A single phenylalanine, set on a strand among many arginines, was the only aromatic residue in the binding site of this target, a GntR family transcriptional regulator from Actinomycetes.

Target sequence: MLISLDLNDPRPLHVQLSAAIRRAIADGSLGPGDRLPPARDIADALGVNVNTVLRSLRELRDEGLLEFRRGRGVTVVRRPDARESLAPRVVELLEEAARYGLRSDDVIDLIKEVACTLRPRPNVRSADGSCC

Starting design, a 93-residue minibinder: SYEEAQREAERILAEARRQLARLKASIGDTPASRKDTAEMAWLHANVYANAYDELTSPDIRRELHEVILGLIQVIKDTGNEPLYEEALREFGN

Predicted complex (target, then binder):
């Protein structure tokens, strides 16, 4: 993982560092569970004060993106797997559907129908109204 | 080398002492200033505890531990009891 600053950027260094780490997390350069270099190494590599680095890391921790642990350093927070987070709600949906006499295949068909209606209308064809 | 490791250990200790002195002087008269000082002291203590775990020089380890205890005391002096208790558990031994 590479972290870089644009030294011609007029923003304070800790703001730039926070943005760079956020971007690395967002684009996957830093994945969930990845360990960042020690704060001193980051400071040395970038030529900035270690307090600048720590303030940036604290900001990212407060945003829920990083966590600090003795023995493990600073790591990217593991986001809940979407499938694990949504599975209980799908179970609830299937149970409720069963009370109406709908089988799982019926629910799958319903999901496909509803998903078509969630698609944004094209600007060019706003009067058409069609989905799917 | 052994000599490189000793120089690095001494650099870590010197930096830790400078940061402890800065944070002691930073305890302000507002809740926001006290909160900032306490949190920065905690973050530095975490950094130095990780360094402590990796150092081999008994003398430098002892001196770094004294700095860590000083950082814990800074947290206490800010009045942040929950963070003080956490820091004592995590770094006090």
């Amino acid at each position: 993982m590479l972290i870089s600053l644009d030294l011609n950027d007029p923003r304070p260094l800790h703001v730039q560092l926070s943005a760079a780490i956020r971007r690395a997390i967002a684009d996957g350069s830093l994945g969930p569970g990845d360990r960042l270099p020690p704060a001193r190494d980051i400071a040395d590599a970038l030529g900035v004060n270690v307090n600048t680095v720590l303030r940036s890391l604290r900001e990212l921790r407060d945003e829920g993106l990083l966590e600090f642990r003795r023995g493990r350093g600073v790591t990217v927070v593991r986001r809940p797997d979407a499938r694990e987070s949504l599975a209980p709600r799908v179970v609830e949906l299937l149970e409720e559907a069963a009370r109406y006499g709908l089988r799982s295949d019926d629910v799958i068909d319903l999901i496909k129908e509803v998903a078509c209606t969630l698609r944004p209308r094209p600007n060019v064809r706003s009067a058409d109204g069609s989905c799917c | 080398s052994y000599e490189e490791a000793q120089r690095e250990a001494e650099r870590i200790l010197a930096e830790a002492r400078r940061q402890l002195a800065r944070l002691k002087a930073s305890i302000g008269d507002t809740p926001a200033s006290r909160k900032d000082t306490a949190e920065m002291a905690w973050l530095h203590a975490n950094v130095y505890a990780n360094a402590y775990d990796e150092l081999t020089s008994p003398d430098i380890r002892r001196e770094l531990h004294e700095v860590i205890l000083g950082l814990i005391q800074v947290i206490k002096d800010t009045g942040n009891e929950p963070l003080y208790e956490e820091a004592l558990r995590e770094f006090g031994n």

All structures, and every verdict on whether a change strengthened, weakened or maintained binding, were computed rather than measured.

That phenylalanine, target Phe68, met Trp42 and Leu43 on the binder's second helix. Binder Met40, Leu43 and His44 gathered around target Leu54, while His44 and first-helix Gln19 hydrogen-bonded to target Asn51. Salt bridges flanked this core: binder Asp36 paired with target Arg55 and Arg58, Glu39 with Arg58, and Asp53 with Arg70. Each variant was made from the best design so far and compared with it.

## Variant 1: E8D, E15K, D53M

With E8D, E15K and D53M, predicted affinity was far lower than for the starting design, and no reliable binding pose emerged. On the binder's first helix, Glu8 had grazed target Arg40, and Glu15 had grazed Arg40 and Val50. Placing a lysine near that arginine while removing the acid paired with target Arg70 plausibly spoiled the charge match, though the mutations' effects could not be separated.

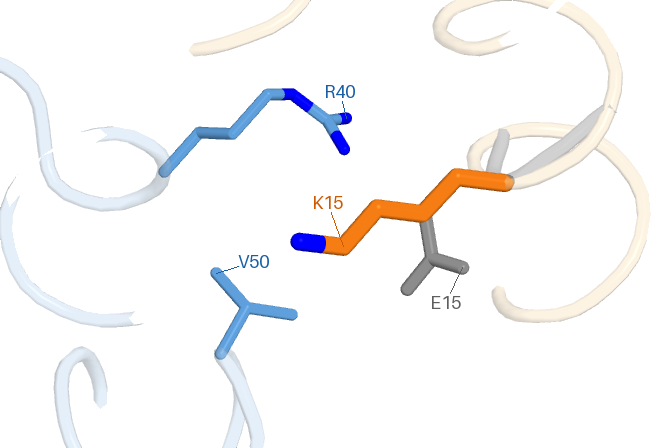
E15K overlaid on the earlier pose, with the old side chain gray, the new one orange, and target Arg40 and Val50 blue. Dashes in these pictures mark polar contacts in a single prediction; the text follows the consensus of the predictions, so the two can differ.

## Variant 2: A49E

A49E was disfavored by the calculation. Binder Ala49, on the second helix, had rested against target Arg70; glutamate kept that contact and added a salt bridge. The contacts did not explain the decline, although a further acid may have offered little to an arginine already paired with binder Asp53.

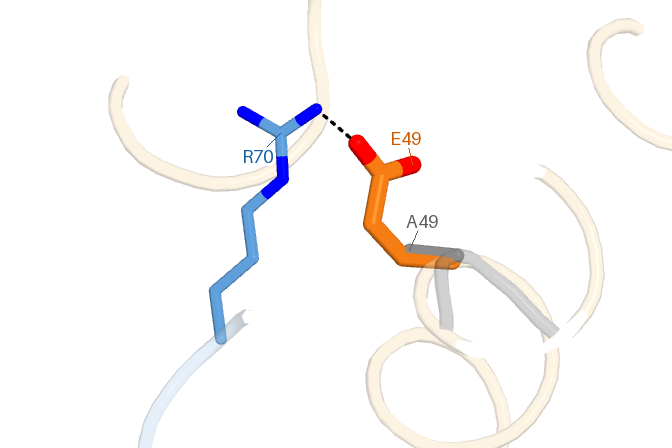
A49E beside target Arg70.

## Variant 3: R22H, E39L, F91I

The combination of R22H, E39L and F91I underperformed severely in silico, and the binder could not be placed with confidence. Leucine could not reproduce the salt bridge from binder Glu39 to target Arg58. That loss was a reasonable but unisolated suspect, since binder Arg22 and Phe91 had only brushed target Asn51 and Arg70, respectively.

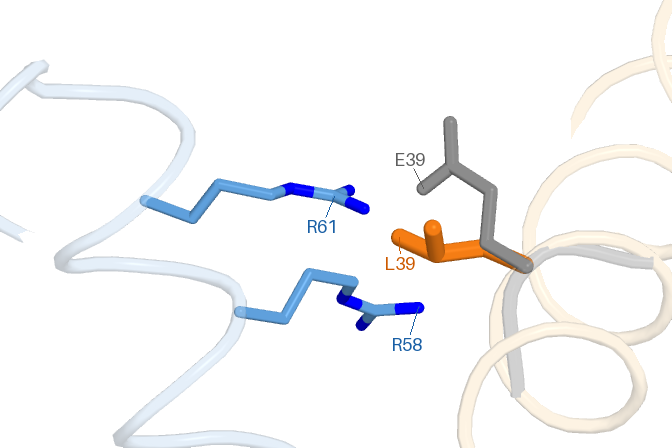
E39L laid onto the earlier pose, near target Arg58 and Arg61.

## Variant 4: E90D

E90D left predicted affinity about the same and was not kept. This residue on the binder's fourth helix hydrogen-bonded to target Arg70 through its own backbone both before and after, which probably made side-chain length unimportant.

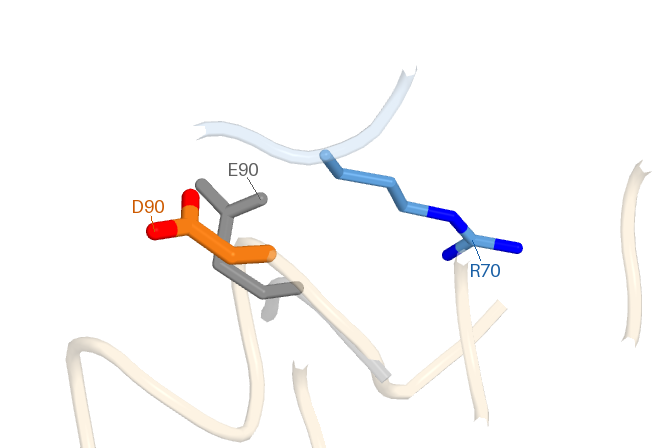
E90D with target Arg70.

## Variant 5: D36W, M40E, A49Y

The variant carrying D36W, M40E and A49Y was predicted to bind far worse and gave no dependable complex. Tryptophan removed the acid serving target Arg55 and Arg58, while glutamate put a charge where binder Met40 had lain against target Asn51, Leu54 and Arg55. Tyrosine added bulk beside target Arg70. Any of these could have contributed.

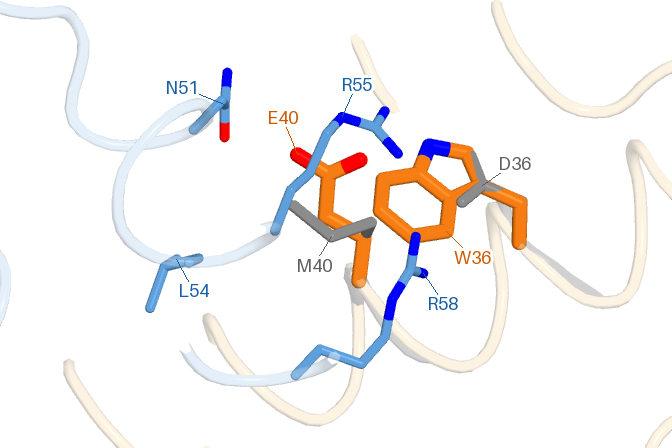
M40E and D36W superimposed on the earlier pose, with target Asn51, Leu54, Arg55 and Arg58.

## Variant 6: E15A

Predicted affinity was lower with E15A. Binder Glu15 had made only glancing contact with target Arg40 and Val50, and alanine made none that persisted. Because charges attract over a distance, the glutamate may have helped near this basic surface even without a salt bridge.

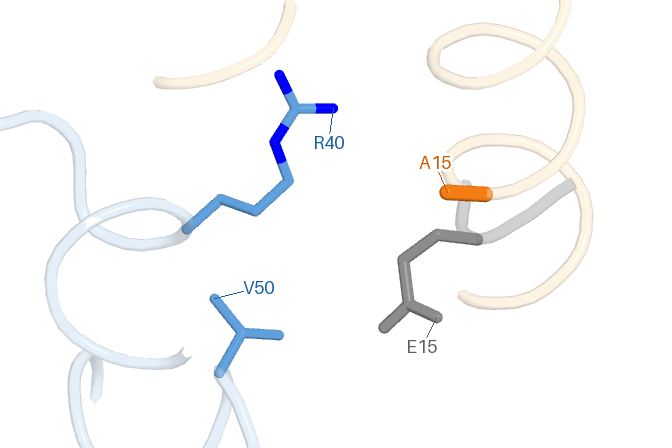
E15A near target Arg40 and Val50.

## Variant 7: D36F, M40F, F91L

Together, D36F, M40F and F91L were strongly disfavored by the calculation, which found no trustworthy pose. The binder again lost its acid facing target Arg55 and Arg58, and a rigid ring replaced the flexible methionine over target Leu54. Lost charge pairing and crowding were both possible causes, and a role for F91L, near target Arg70, could not be excluded.

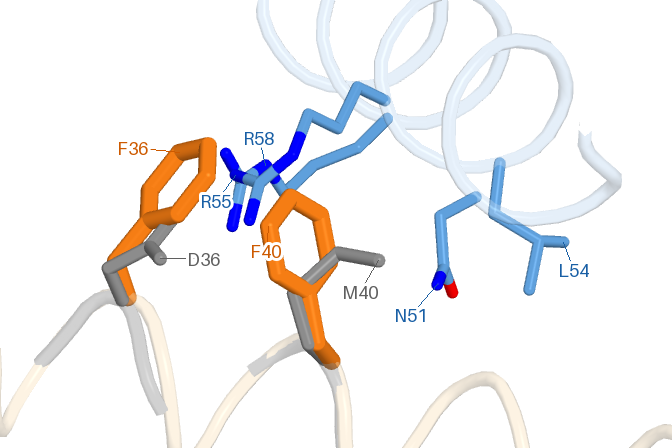
M40F and D36F laid onto the earlier pose, beside target Asn51, Leu54, Arg55 and Arg58.

## Variant 8: N46F

N46F outperformed the starting design in silico by a wide margin. Binder Asn46, on the second helix, had only skimmed target Phe68 and Arg70. Phenylalanine settled against target Phe68, Arg69, Gly73 and Val74.

Glycine has no side chain, so it can leave room for a flat ring to approach the backbone, while phenylalanine and valine offer nonpolar surface. The new ring probably filled an underused space and extended the hydrophobic patch formed by binder Trp42 and Leu43. This variant became the best design so far, and N46F was carried forward.

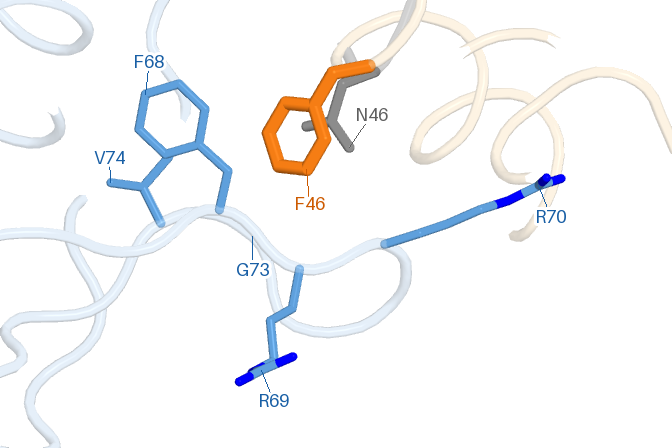
N46F among target Phe68, Arg69, Arg70, Gly73 and Val74.

## Variant 9: S57D

With S57D added, the design was predicted to bind about equally well, and the mutation was not retained. Neither serine nor aspartate in this binder loop held a lasting contact with the target. Extra negative charge away from the interface apparently did little.

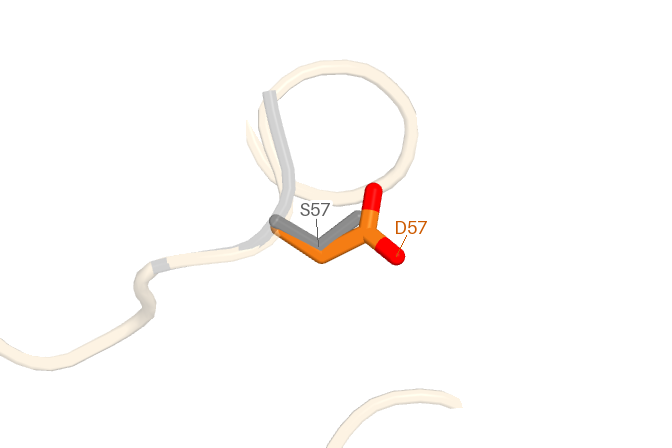
S57D, with no target residue close enough to be drawn.

## Variant 10: A49E

A49E, now made alongside N46F, underperformed in silico. The glutamate again lay against target Arg70 and formed a salt bridge, but this time binder Asp53 lost its own bridge to that arginine. The acids appeared to compete for the same partner, consistent with glutamate being redundant here in both backgrounds.

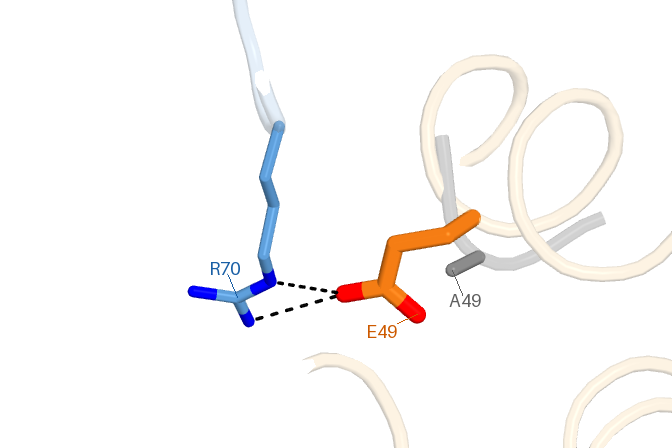
A49E next to target Arg70.

## Variant 11: D53R

Predicted affinity was much lower with D53R. The charge reversal traded the salt bridge to target Arg70 for a contact with target Gly71. The effects spread along the helix: binder Ala49 and Asn50 no longer leaned on Arg70, and binder Phe46 lost target Val74. Repulsion between the arginines probably unsettled this end of the interface.

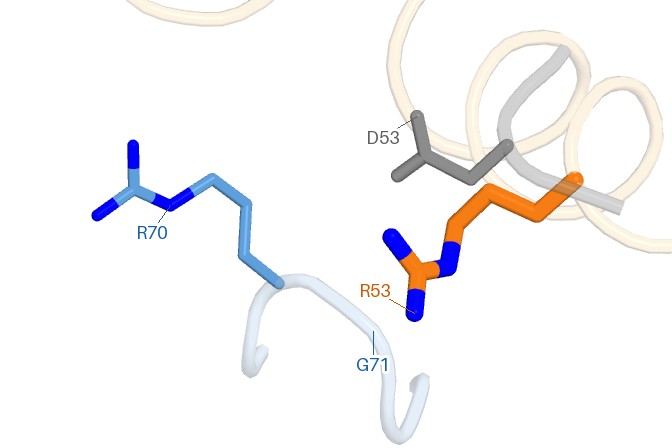
D53R with target Arg70 and Gly71.

## Variant 12: H44S

The calculation disfavored H44S. Binder His44 had both hydrogen-bonded to target Asn51 and covered target Leu54, whereas serine kept only a faint contact with the leucine. It was probably too short to serve this mixed polar and nonpolar spot.

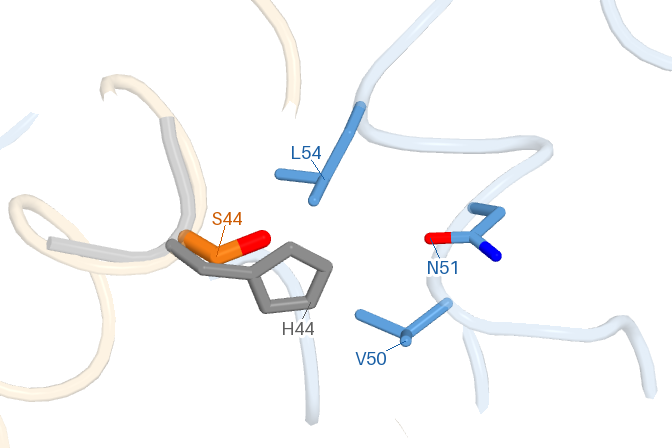
H44S facing target Val50, Asn51 and Leu54.

## Variant 13: Q19W, L43W, N50Y

Introducing Q19W, L43W and N50Y gave a design predicted to bind much worse, with its placement left uncertain. Binder Gln19 had hydrogen-bonded to target Asn51, and binder Asn50 to the backbone of target Gly71. Binder Leu43 had nestled among target Leu54, Arg58 and Phe68. Large aromatics may have overfilled these already occupied places, but no individual mutation could be blamed.

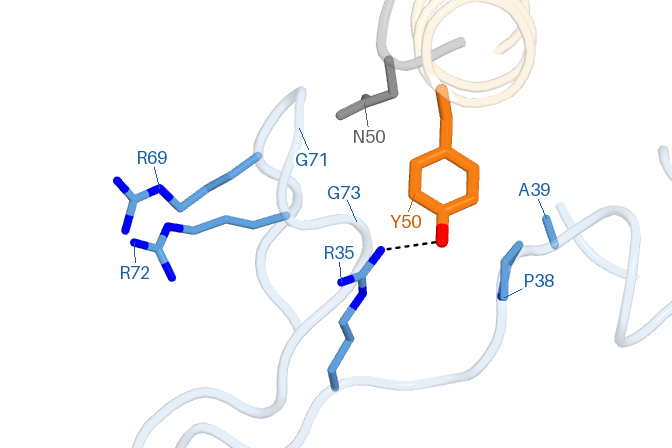
N50Y overlaid on the earlier pose, with target residues including Arg35, Pro38, Gly71 and Gly73.

## Variant 14: F46L

F46L lowered predicted affinity. Leucine kept target Phe68 and touched Arg70, but gave up Arg69, Gly73 and Val74; binder Asn50 also lost its contact with target Arg70. Hydrophobicity alone seemed insufficient without the reach and flat face of the phenyl ring.

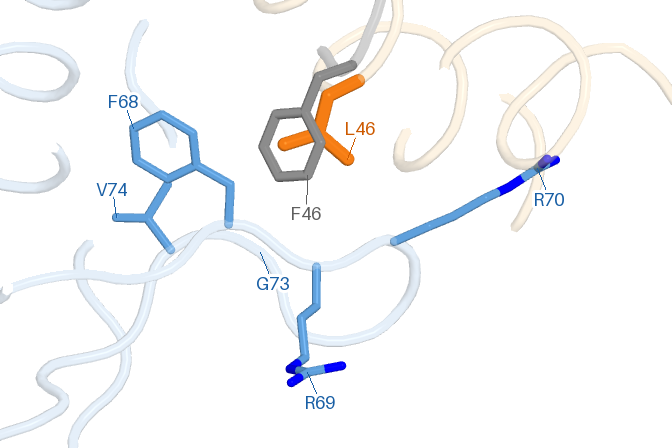
F46L with target Phe68, Arg69, Arg70, Gly73 and Val74.

## Variant 15: D36E, V47E, E90D

The set of D36E, V47E and E90D was favored by the calculation. Binder Val47, on the second helix, had scarcely reached target Leu54. Glutamate instead lay against target Pro38 and Ala39, hydrogen-bonded to the backbone of Ala39 and Arg40, and formed a salt bridge with Arg40. These residues sit at the start of a target helix, where exposed backbone NH groups suit a carboxylate.

Binder Glu36 preserved the bridges to target Arg55 and Arg58, and binder Asp90 kept its backbone bond to target Arg70. Elsewhere, binder Ile12 and Phe91 gained contact with target Arg40 and Arg70, respectively, although binder Glu8 came near the similarly charged target Asp41. The contacts suggested V47E as a source of the gain, but it was not tested alone. All three mutations were carried forward in the new best design so far.

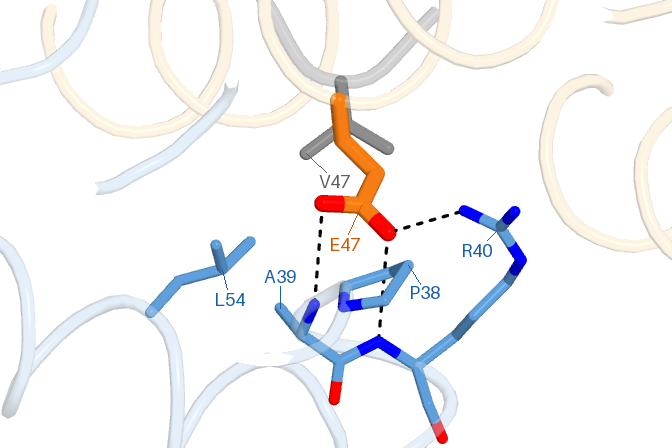
V47E with target Pro38, Ala39, Arg40 and Leu54.

## Variant 16: E8I, E15Y, F46L

A variant with E8I, E15Y and F46L greatly underperformed in silico. Isoleucine lost the salt bridge that binder Glu8 now made with target Arg40, and leucine again missed target Gly73 and Val74. Binder Tyr15 made closer contact with target Arg40 and Val50, evidently without compensating. F46L had been unfavorable alone, so it likely accounted for part of the drop.

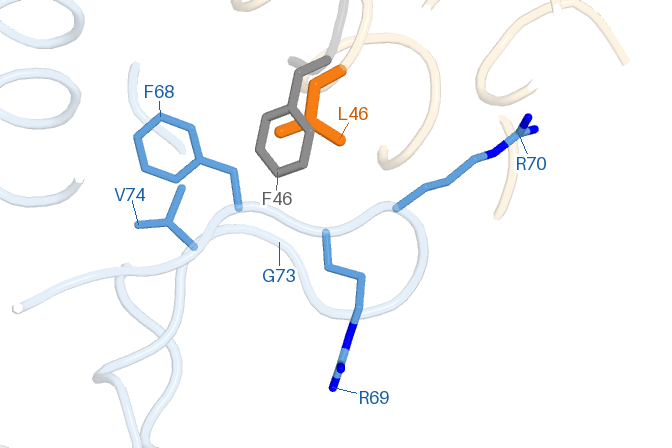
F46L beside target Phe68, Arg69, Arg70, Gly73 and Val74.

## Variant 17: F46I

The F46I variant was predicted to bind worse. Isoleucine contacted target Phe68, Arg69 and Arg70 but, like leucine, did not reach Gly73 or Val74. The backbone hydrogen bond from binder Asn93 to target Arg70 also disappeared. A branched aliphatic side chain again seemed a poorer fit than the ring.

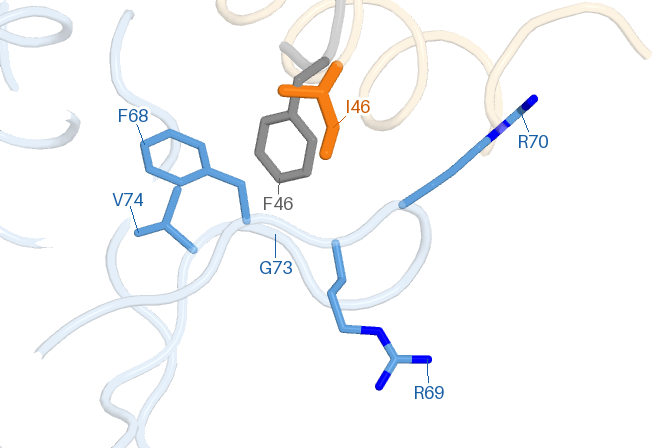
F46I among target Phe68, Arg69, Arg70, Gly73 and Val74.

## Variant 18: F46H, E47A, Y52D

F46H, E47A and Y52D were heavily disfavored by the calculation. Histidine retained target Phe68 and Gly73 and hydrogen-bonded to the Arg69 backbone, but lost Val74. Alanine surrendered the whole network around target Ala39 and Arg40, and aspartate dropped the light touch of binder Tyr52 on target Arg70. Binder Ala49 and Asp53 also lost their interactions with that arginine, and binder Glu54 its bridge to target Arg35. The losses were too widespread to assign to one mutation.

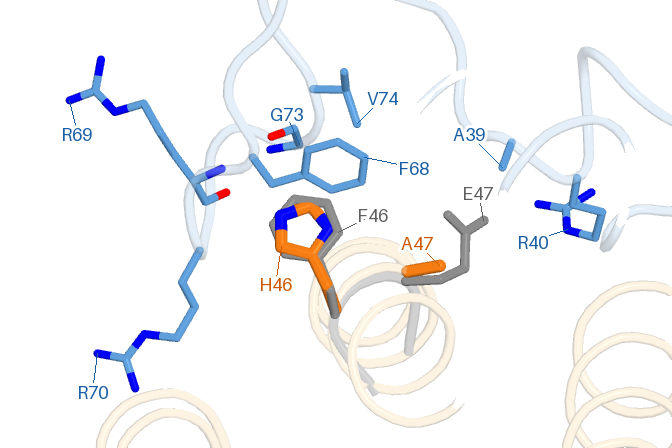
F46H and E47A with target Ala39, Arg40, Phe68, Arg69, Arg70, Gly73 and Val74.

## Variant 19: R22K, F46Y, D53L

Predicted affinity was lower with R22K, F46Y and D53L. Tyrosine covered target Phe68, Arg69 and Gly73 and hydrogen-bonded to the backbones of Arg69 and Gly73, but missed Val74. Binder Lys22 made no stable contact. Leucine removed the salt bridge to target Arg70, which also lost its interactions with binder Ala49, Phe91 and Asn93. That disruption could explain the decline, so the value of tyrosine itself remained unresolved.

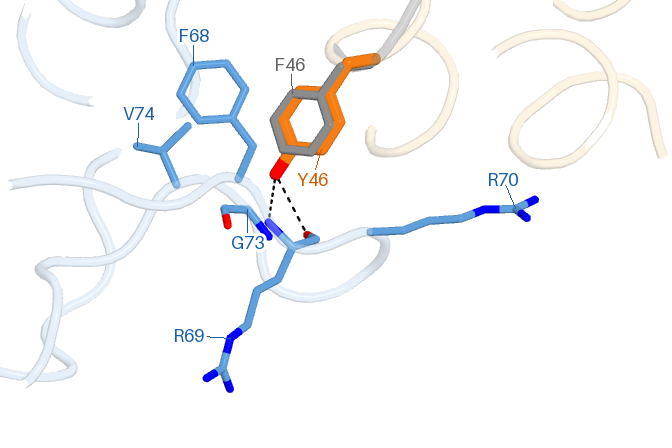
F46Y near target Phe68, Arg69, Arg70, Gly73 and Val74.

## The final design

The best design overall was variant 15, carrying D36E, N46F, V47E and E90D. It was predicted to bind far better than the starting design, and its interface was modelled with confidence.

Final sequence: SYEEAQREAERILAEARRQLARLKASIGDTPASRKETAEMAWLHAFEYANAYDELTSPDIRRELHEVILGLIQVIKDTGNEPLYEEALRDFGN

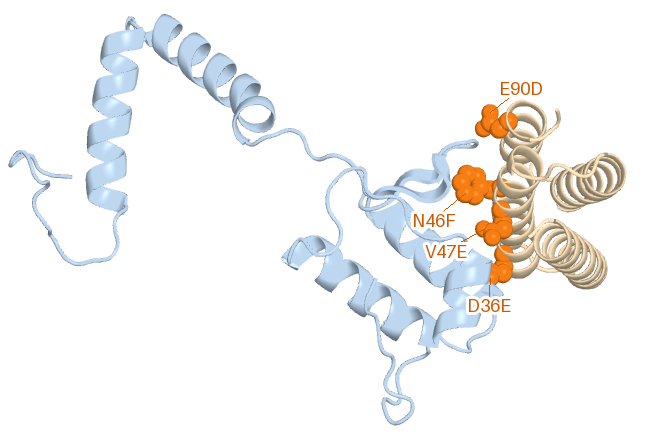
The whole final complex, with the target pale blue, the binder pale orange, and side chains that differ from the start as orange spheres.

## What this target wants from a binder

The predictions favored a helix with a nonpolar center and precisely placed acids. Binder Met40, Trp42, Leu43 and His44 covered target Leu54 and Phe68, with histidine also bonding to target Asn51. Binder position 46 did best with phenylalanine, the only residue tried there that reached target Val74 as well as Phe68 and Gly73.

Around that center, the favored design had acids at binder positions 36 and 39 for target Arg55 and Arg58, at 53 for Arg70, and at 54 for Arg35. Binder Glu47, introduced with other mutations, engaged both target Arg40 and the adjacent backbone. Binder Glu8 also paired with Arg40, and glutamate was preferred to alanine at nearby position 15.

The calculations argued against reversing the charge at binder position 53, adding an acid at 49, shrinking His44 to serine, or using leucine or isoleucine at 46. Combinations that removed salt-bridging acids or put bulky aromatics at 36, 40, 43 or 50 also fared poorly. A new contact was not enough by itself: the predictions favored those that reached underused target surface while preserving the existing salt bridges.